Client: A tryptophan sits in a loop of my target, bacterial holo-[acyl-carrier-protein] synthase, and my minibinder lies against it.

The target is: MICGVGIDLVDVERMERLLERWGERAVARLFTPSEIRHCRGKVNRAECFAARFAAKEALAKALGHGWCEHFRWLDVEVVTDRAGKPSFVISGITRELVLQKRVFLSMTHIKSHSAAIVVTEEC

The starting binder is: AEAKNSRFREKVREELEEQLPEGEFTRSDIVMAVIEVAGGEDVSDEEFQRVLRIFFREFREEFEW

Here is the predicted structure of the unmutated complex.
């Protein structure tokens, strides 16, 4: 039974300006080292980071209102398979929020924005 | 530590207020503002997360899901 849905859009140009100003230090609070390495290799790294930020925000929205003290960005890692299909690896205290749930993720982008949707299902 | 943390929060509020005059903002706008200010400050990850929670609570009825 579906128990949550979240969607988010992220401005790629704003992400690009953040990266230009502060470098990877700015995003190290939001993305795991693996995610940073992945996006660093992309032609449009801002788009890559924006998509993953949208995914984590969509997850937070799907899990409930506002800020939850148990939601940590660094506990949530977006991974992709060989075909490019995204999914989450969730660890730490944040994993408690998704116990007995199935979490589904899809991401997309256009030049100006990256977007993600998350659906949670109670098992 | 408290004086530095109070300055960080005040700067985040100033950043958000500069963005708000022209319309609505989202959860992502809050996170981006906090990151932008944190880039120029020496704050712990715990303080970063705490400030996010403060502003998410303050604005949760004013931004769109």
């Amino acid at each position: 039974m579906i128990c949550g849905v979240g969607i988010d859009l992220v401005d790629v140009e704003r992400m690009e300006r953040l990266l230009e100003r502060w470098g990877e230090r700015a995003v190290a609070r939001l993305f795991t080292p693996s995610e940073i390495r992945h996006c660093r290799g992309k032609v449009n790294r801002a788009e890559c980071f924006a998509a993953r930020f949208a995914a984590k925000e969509a997850l937070a929205k799907a899990l409930g209102h506002g800020w939850c003290e148990h939601f940590r960005w660094l506990d949530v890692e977006v991974v992709t398979d060989r075909a490019g299909k995204p999914s989450f690896v969730i660890s730490g205290i944040t994993r408690e929020l998704v116990l007995q749930k199935r979490v589904f993720l899809s991401m997309t982008h256009i030049k100006s924005h990256s977007a993600a949707i998350v659906v949670t299902e109670e098992c | 530590a408290e004086a530095k943390n109070s300055r960080f929060r005040e700067k985040v509020r100033e950043e958000l207020e500069e963005q708000l005059p022209e319309g609505e903002f989202t959860r992502s706008d809050i996170v981006m503002a906090v990151i932008e200010v944190a880039g120029g400050e020496d704050v712990s990850d715990e303080e970063f997360q705490r400030v996010l929670r403060i502003f998410f609570r303050e604005f949760r009825e004013e931004f769109e899901w």

Consultant: That is the target's W67. The site also includes helical residues such as R14, R29, F53 and E57, which the binder meets mainly with its second and third helices. All structures and binding changes here are computed, with no measurement to confirm them. Each round mutates the template, meaning the best design so far.

Client: Could you help me understand how E36V/L52A affects recognition of the target?

Consultant: Recognition is predicted to suffer. The binder's E36 forms a salt bridge with the target's R14, and its L52 rests on the target's W73. Valine cannot pair charges and alanine has less reach, but the variant's placement is too uncertain to say which matters.

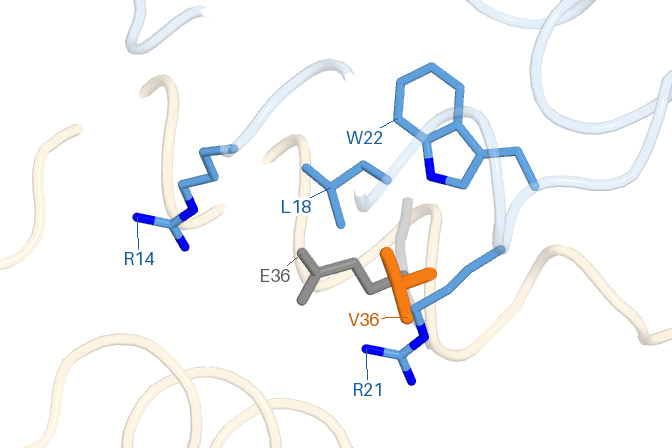
E36V with target R14, L18, R21 and W22; close-ups show old side chains in gray, new ones in orange and target residues in blue. In every panel, a dashed line is a polar contact in that particular model; some don't hold up in repeat predictions, and the text doesn't count them.

Client: What verdict would you give V31I?

Consultant: Neutral; predicted binding is flat. In helix 2, isoleucine keeps valine's contacts with target L30, F53 and W73 and also reaches E57. The extra carbon seems tolerated without benefit, so the template stays.

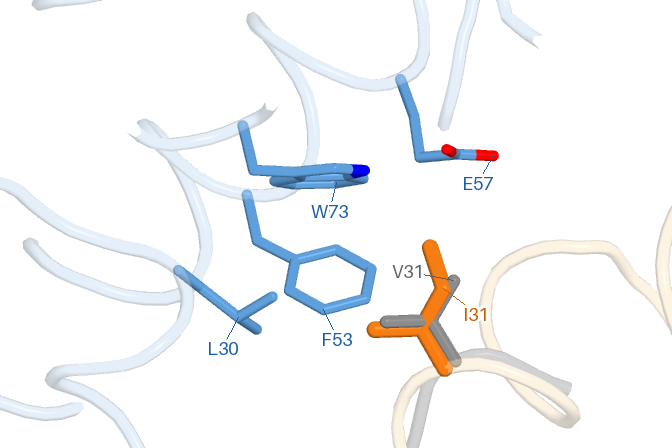
V31I beside target L30, F53, E57 and W73.

Client: I need a binder at least as good as the template. Does M32L clear that bar?

Consultant: Yes, it is predicted to surpass it and becomes the template. Leucine in helix 2 keeps target R14 and F53 but gives up M15 and L18, while binder L52 gains W67. The contacts offer no clear explanation, though a less flexible side chain may cost less to fix in place.

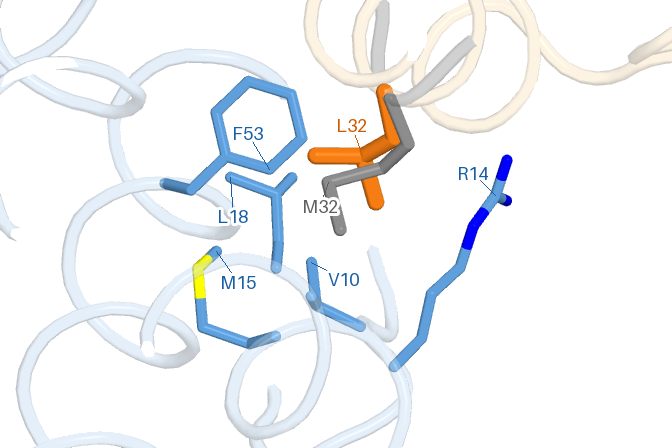
M32L with target V10, R14, M15, L18 and F53.

Client: Does D45Q/L52K strengthen binding?

Consultant: No, predicted binding gets much weaker. In helix 3, D45 pairs with target R29, and L52 lies against target W67 and W73. A charged lysine between those rings could be costly, but the new complex cannot be modelled reliably, and neither mutation is isolated.

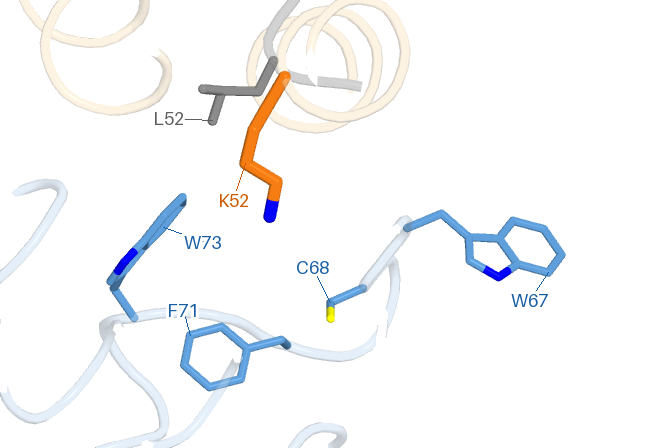
L52K near target W67, C68, F71 and W73.

Client: What does G39A/Q49E/L52G do to recognition?

Consultant: Recognition is predicted to improve, and all three join the template. Where G39 only grazes the target, alanine sits against W22 and A26. E49 adds a hydrogen bond to the contact glutamine had with target W67. G52 gives up leucine's packing, while binder V31 and V34 gain W67, so removing bulk may let that ring settle against helix 2. The credit belongs to the set.

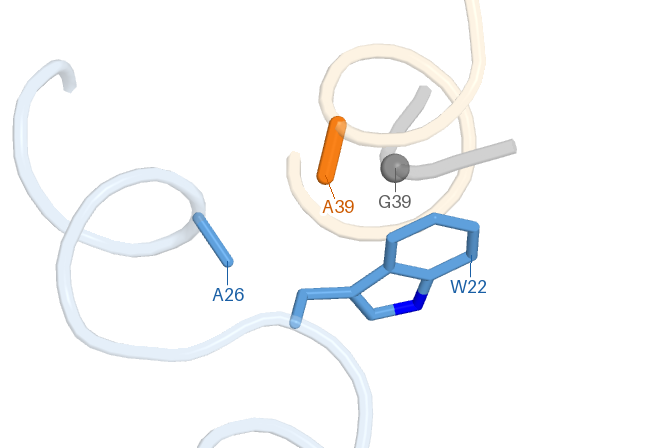
G39A beside target W22 and A26.

Client: What is your verdict on I35V/R53M?

Consultant: Favourable; computed binding goes up, and this pair carries forward. V35 in helix 2 retains target L18 and L30 and adds A26. In helix 3, R53 puts a positive charge near target R72, whereas methionine packs against that arginine and keeps W67, C68 and E69. Relieved repulsion is plausible, though valine may contribute too.

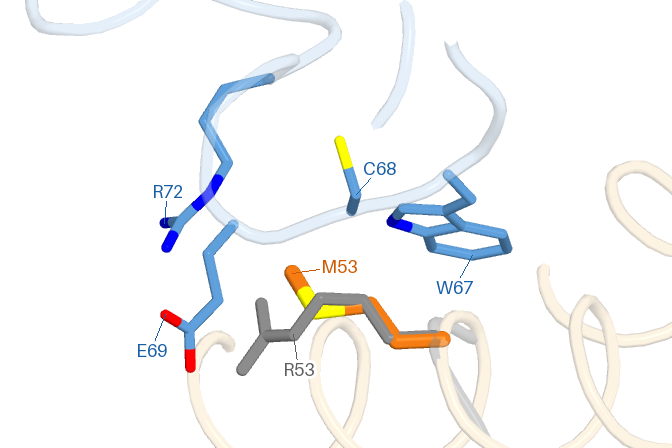
R53M with target W67, C68, E69 and R72.

Client: Is R27E/E49D at least as good as the template?

Consultant: No, it is predicted to fall short. R27, in helix 2, has a salt bridge to target E57 and a hydrogen bond to the H65 backbone. Glutamate loses both and brings a like charge close to E57, which probably hurts. The shorter D49 still hydrogen-bonds to target W67 but no longer packs against it.

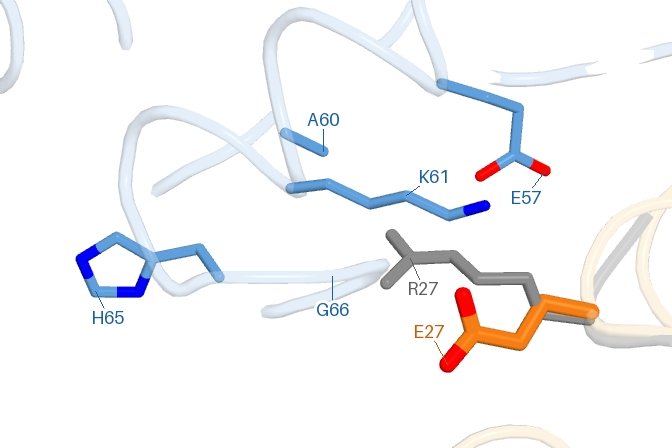
R27E with target E57, A60, K61, H65 and G66.

Client: Does G40V/V43K/W65S make binding stronger?

Consultant: No, the modelled binding is far weaker. V40 gains packing on target W22, and K43 keeps valine's backbone hydrogen bond to R29. The binder's terminal W65, however, covers target K61, G64 and H65, while serine holds no lasting contact. Losing that broad ring is my suspect, though it is not tested alone.

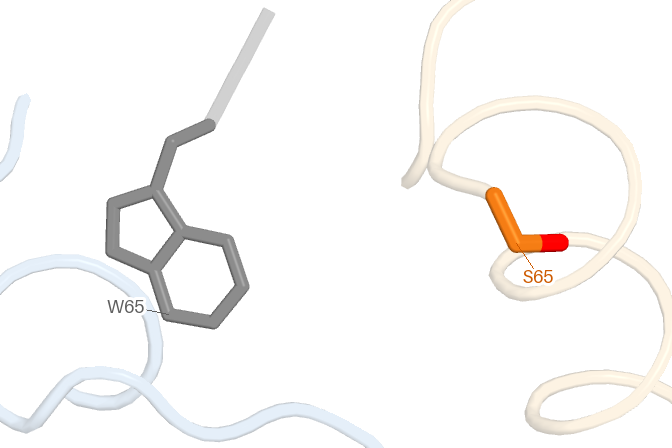
W65S, with the old binder overlaid on the new pose and no target residue near enough to draw.

Client: How does recognition respond to Q19Y/F48W?

Consultant: It is predicted to suffer badly. Y19 in helix 1 rests on target R14, which glutamine only brushes, and W48 in helix 3 touches R29 and W67 just as phenylalanine does. Yet binder E49 loses its hydrogen bond to W67, and A39 loses A26. The larger rings may nudge the binder out of position.

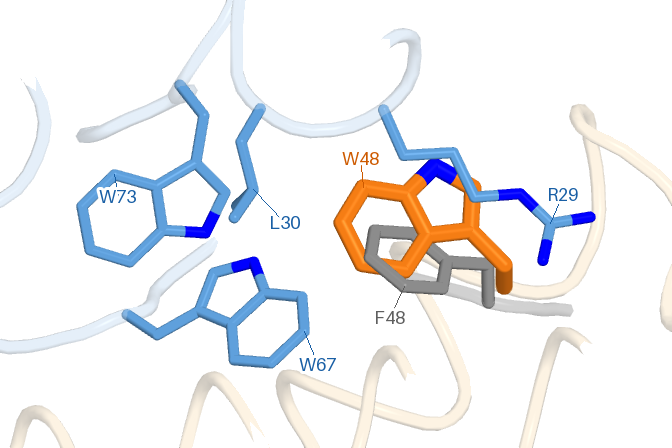
F48W among target R29, L30, W67 and W73.

Client: How would you judge V43Q/F56W?

Consultant: Very unfavourable; predicted binding drops sharply. Q43 preserves the loop's backbone bond to target R29, and W56 in helix 3 meets G66 and W67, as F56 does. Binder W65 loses target H65, perhaps through crowding, but the contacts do not account for so large a drop.

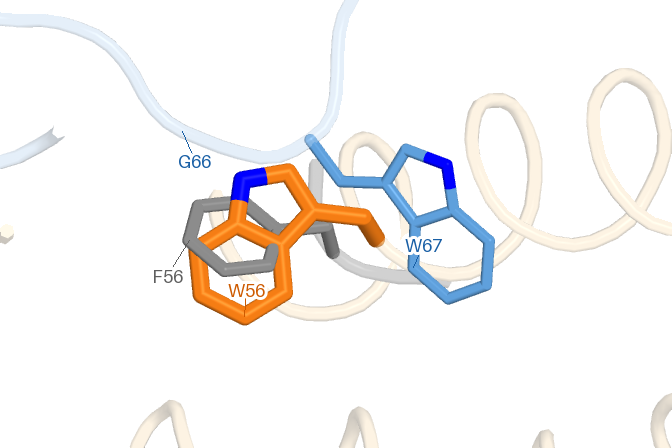
F56W beside target G66 and W67.

Client: Does S44G/D45M measure up to the template?

Consultant: No, it falls below it in the predictions. Glycine gives up serine's faint touch on target R29, and methionine trades aspartate's salt bridge with R29 for packing on R29 and L74. That arginine may prefer a polar partner, or glycine may loosen the loop leading into helix 3.

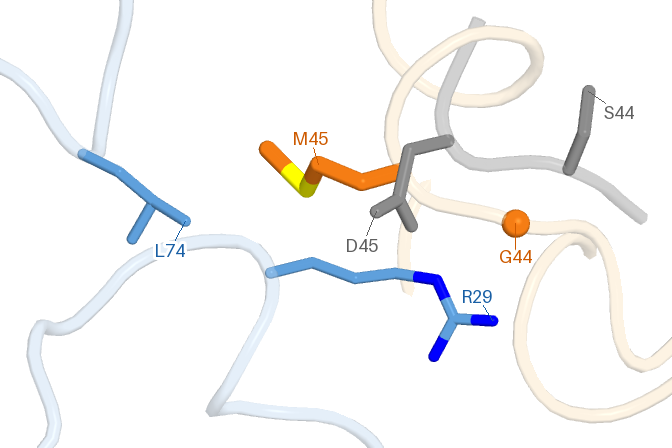
S44G/D45M near target R29 and L74.

Client: Does R27D/V31I/G52I tighten binding?

Consultant: No, binding is expected to weaken. D27 replaces the salt bridge to target E57 with a like charge, as glutamate did. I31 keeps valine's partners and was neutral alone earlier. I52 packs against target W67, which glycine hardly reaches, while binder V34 loses that ring. Repulsion and crowding could both contribute.

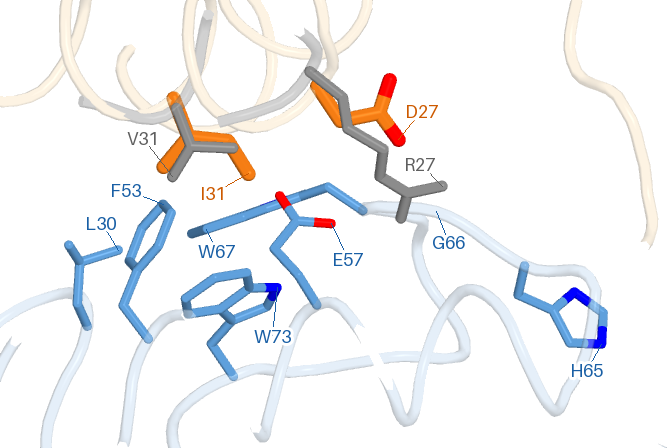
R27D/V31I with target L30, F53, E57, H65, G66, W67 and W73.

Client: Can you explain the effect of E36L/V43D on recognition?

Consultant: Predicted recognition suffers greatly. In this template, E36 forms a salt bridge with target R21 and a hydrogen bond with W22. Leucine touches both, along with L18, but can make neither bond. D43 retains the backbone link to R29. Position 36 may need its carboxylate, although neither replacement there comes alone.

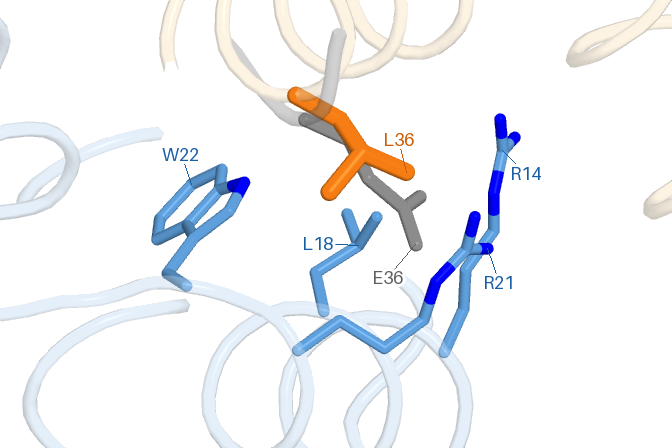
E36L with target R14, L18, R21 and W22.

Client: What verdict does R27F/D45Q get?

Consultant: Favourable; predicted binding rises, making this the template. F27 gives up the salt bridge to target E57 but lies against E57, A60, K61, G66, W67 and W73, so broad packing can apparently stand in for charge pairing. Q45 exchanges its own salt bridge for hydrogen bonds to the side chain and backbone of target R29, and touches L74. Binder S28 switches from D8 to E57, and S44 gains a backbone bond to R29. D45Q's presence here hints that L52K drove the earlier loss, though the template has since changed.

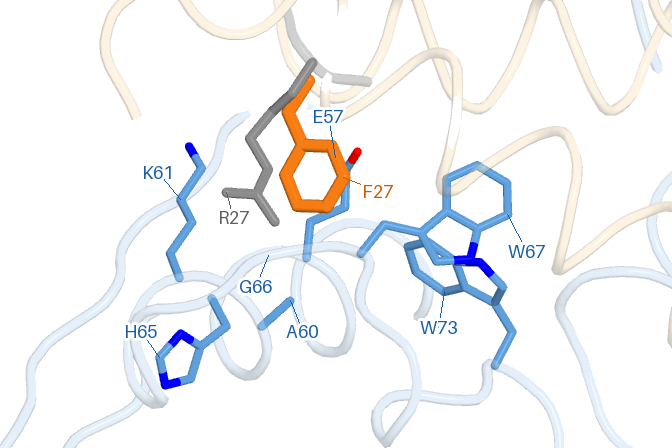
R27F among target E57, A60, K61, H65, G66, W67 and W73.

Client: Does V43Y/S44V clear the template's bar?

Consultant: No, it is computed to fall short. Y43 keeps the backbone hydrogen bond to target R29, but V44 loses the one serine makes, and binder F27 loses W67. These bulkier residues may reshape the loop and shift the binder.

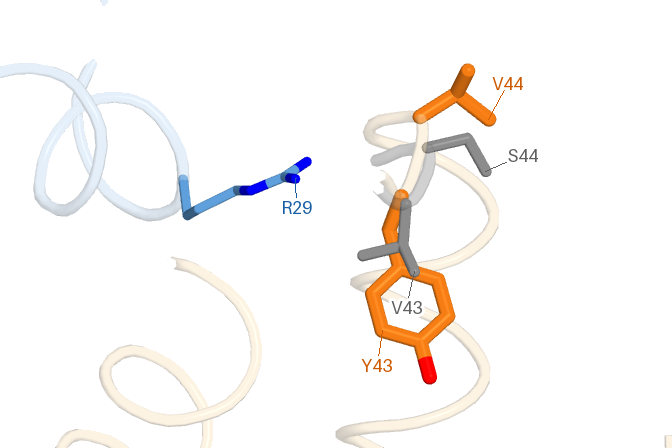
V43Y/S44V beside target R29.

Client: Does S28T/V43P strengthen binding?

Consultant: No, predicted binding stays about the same. Threonine retains serine's hydroxyl and its hydrogen bonding to target E57. Proline keeps the backbone bond to R29 and adds some packing there. The pair seems tolerated, and the template stays.

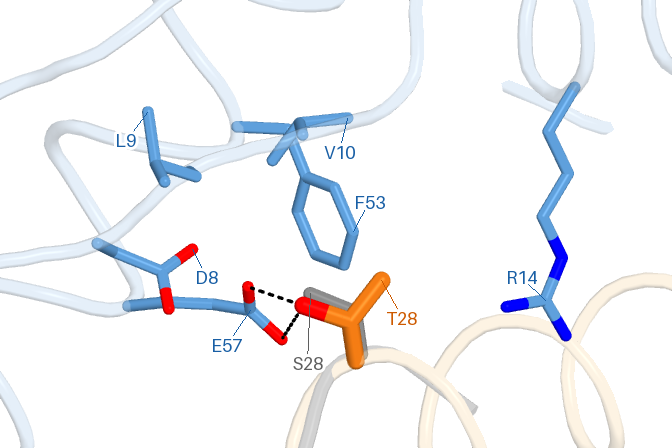
S28T with target D8, L9, V10, R14, F53 and E57.

Client: Which design is best overall?

Consultant: The one carrying R27F/M32L/I35V/G39A/D45Q/Q49E/L52G/R53M. It has a confidently modelled interface and is predicted to bind far better than the start.

Its sequence is: AEAKNSRFREKVREELEEQLPEGEFTFSDIVLAVVEVAAGEDVSQEEFERVGMIFFREFREEFEW

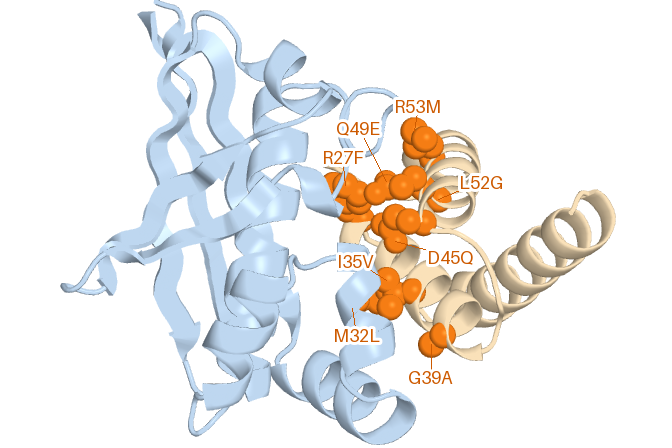
The whole final complex, with the target pale blue, the binder pale orange and side chains that differ from the start as orange spheres.

Client: What does this target want from a binder?

Consultant: The predictions favor a hydrophobic cradle for target W67, built from binder F27, V31, V34, F48, M53 and F56, with a hydrogen bond from E49 and room left by G52. Along helix 2, they favor modest nonpolar side chains: L32 against target F53, V35 against L18 and L30, and A39 against W22. Binder W65 covers target K61 and the neighbouring loop.

Around that core, they favor acids at binder positions 29 and 36 for target R14 and R21, and a small hydroxyl at 28 for E57. Target R29 is held by Q45 and the backbone of 43 and 44, with valine or proline tolerated at 43.

Most mutations come in groups, so the cautions are inferences. The predictions argue against an acid at 27, a nonpolar residue at 36, lysine or isoleucine at 52, tryptophan at 48 or 56, large or charged residues at 43, and removing the ring at 65.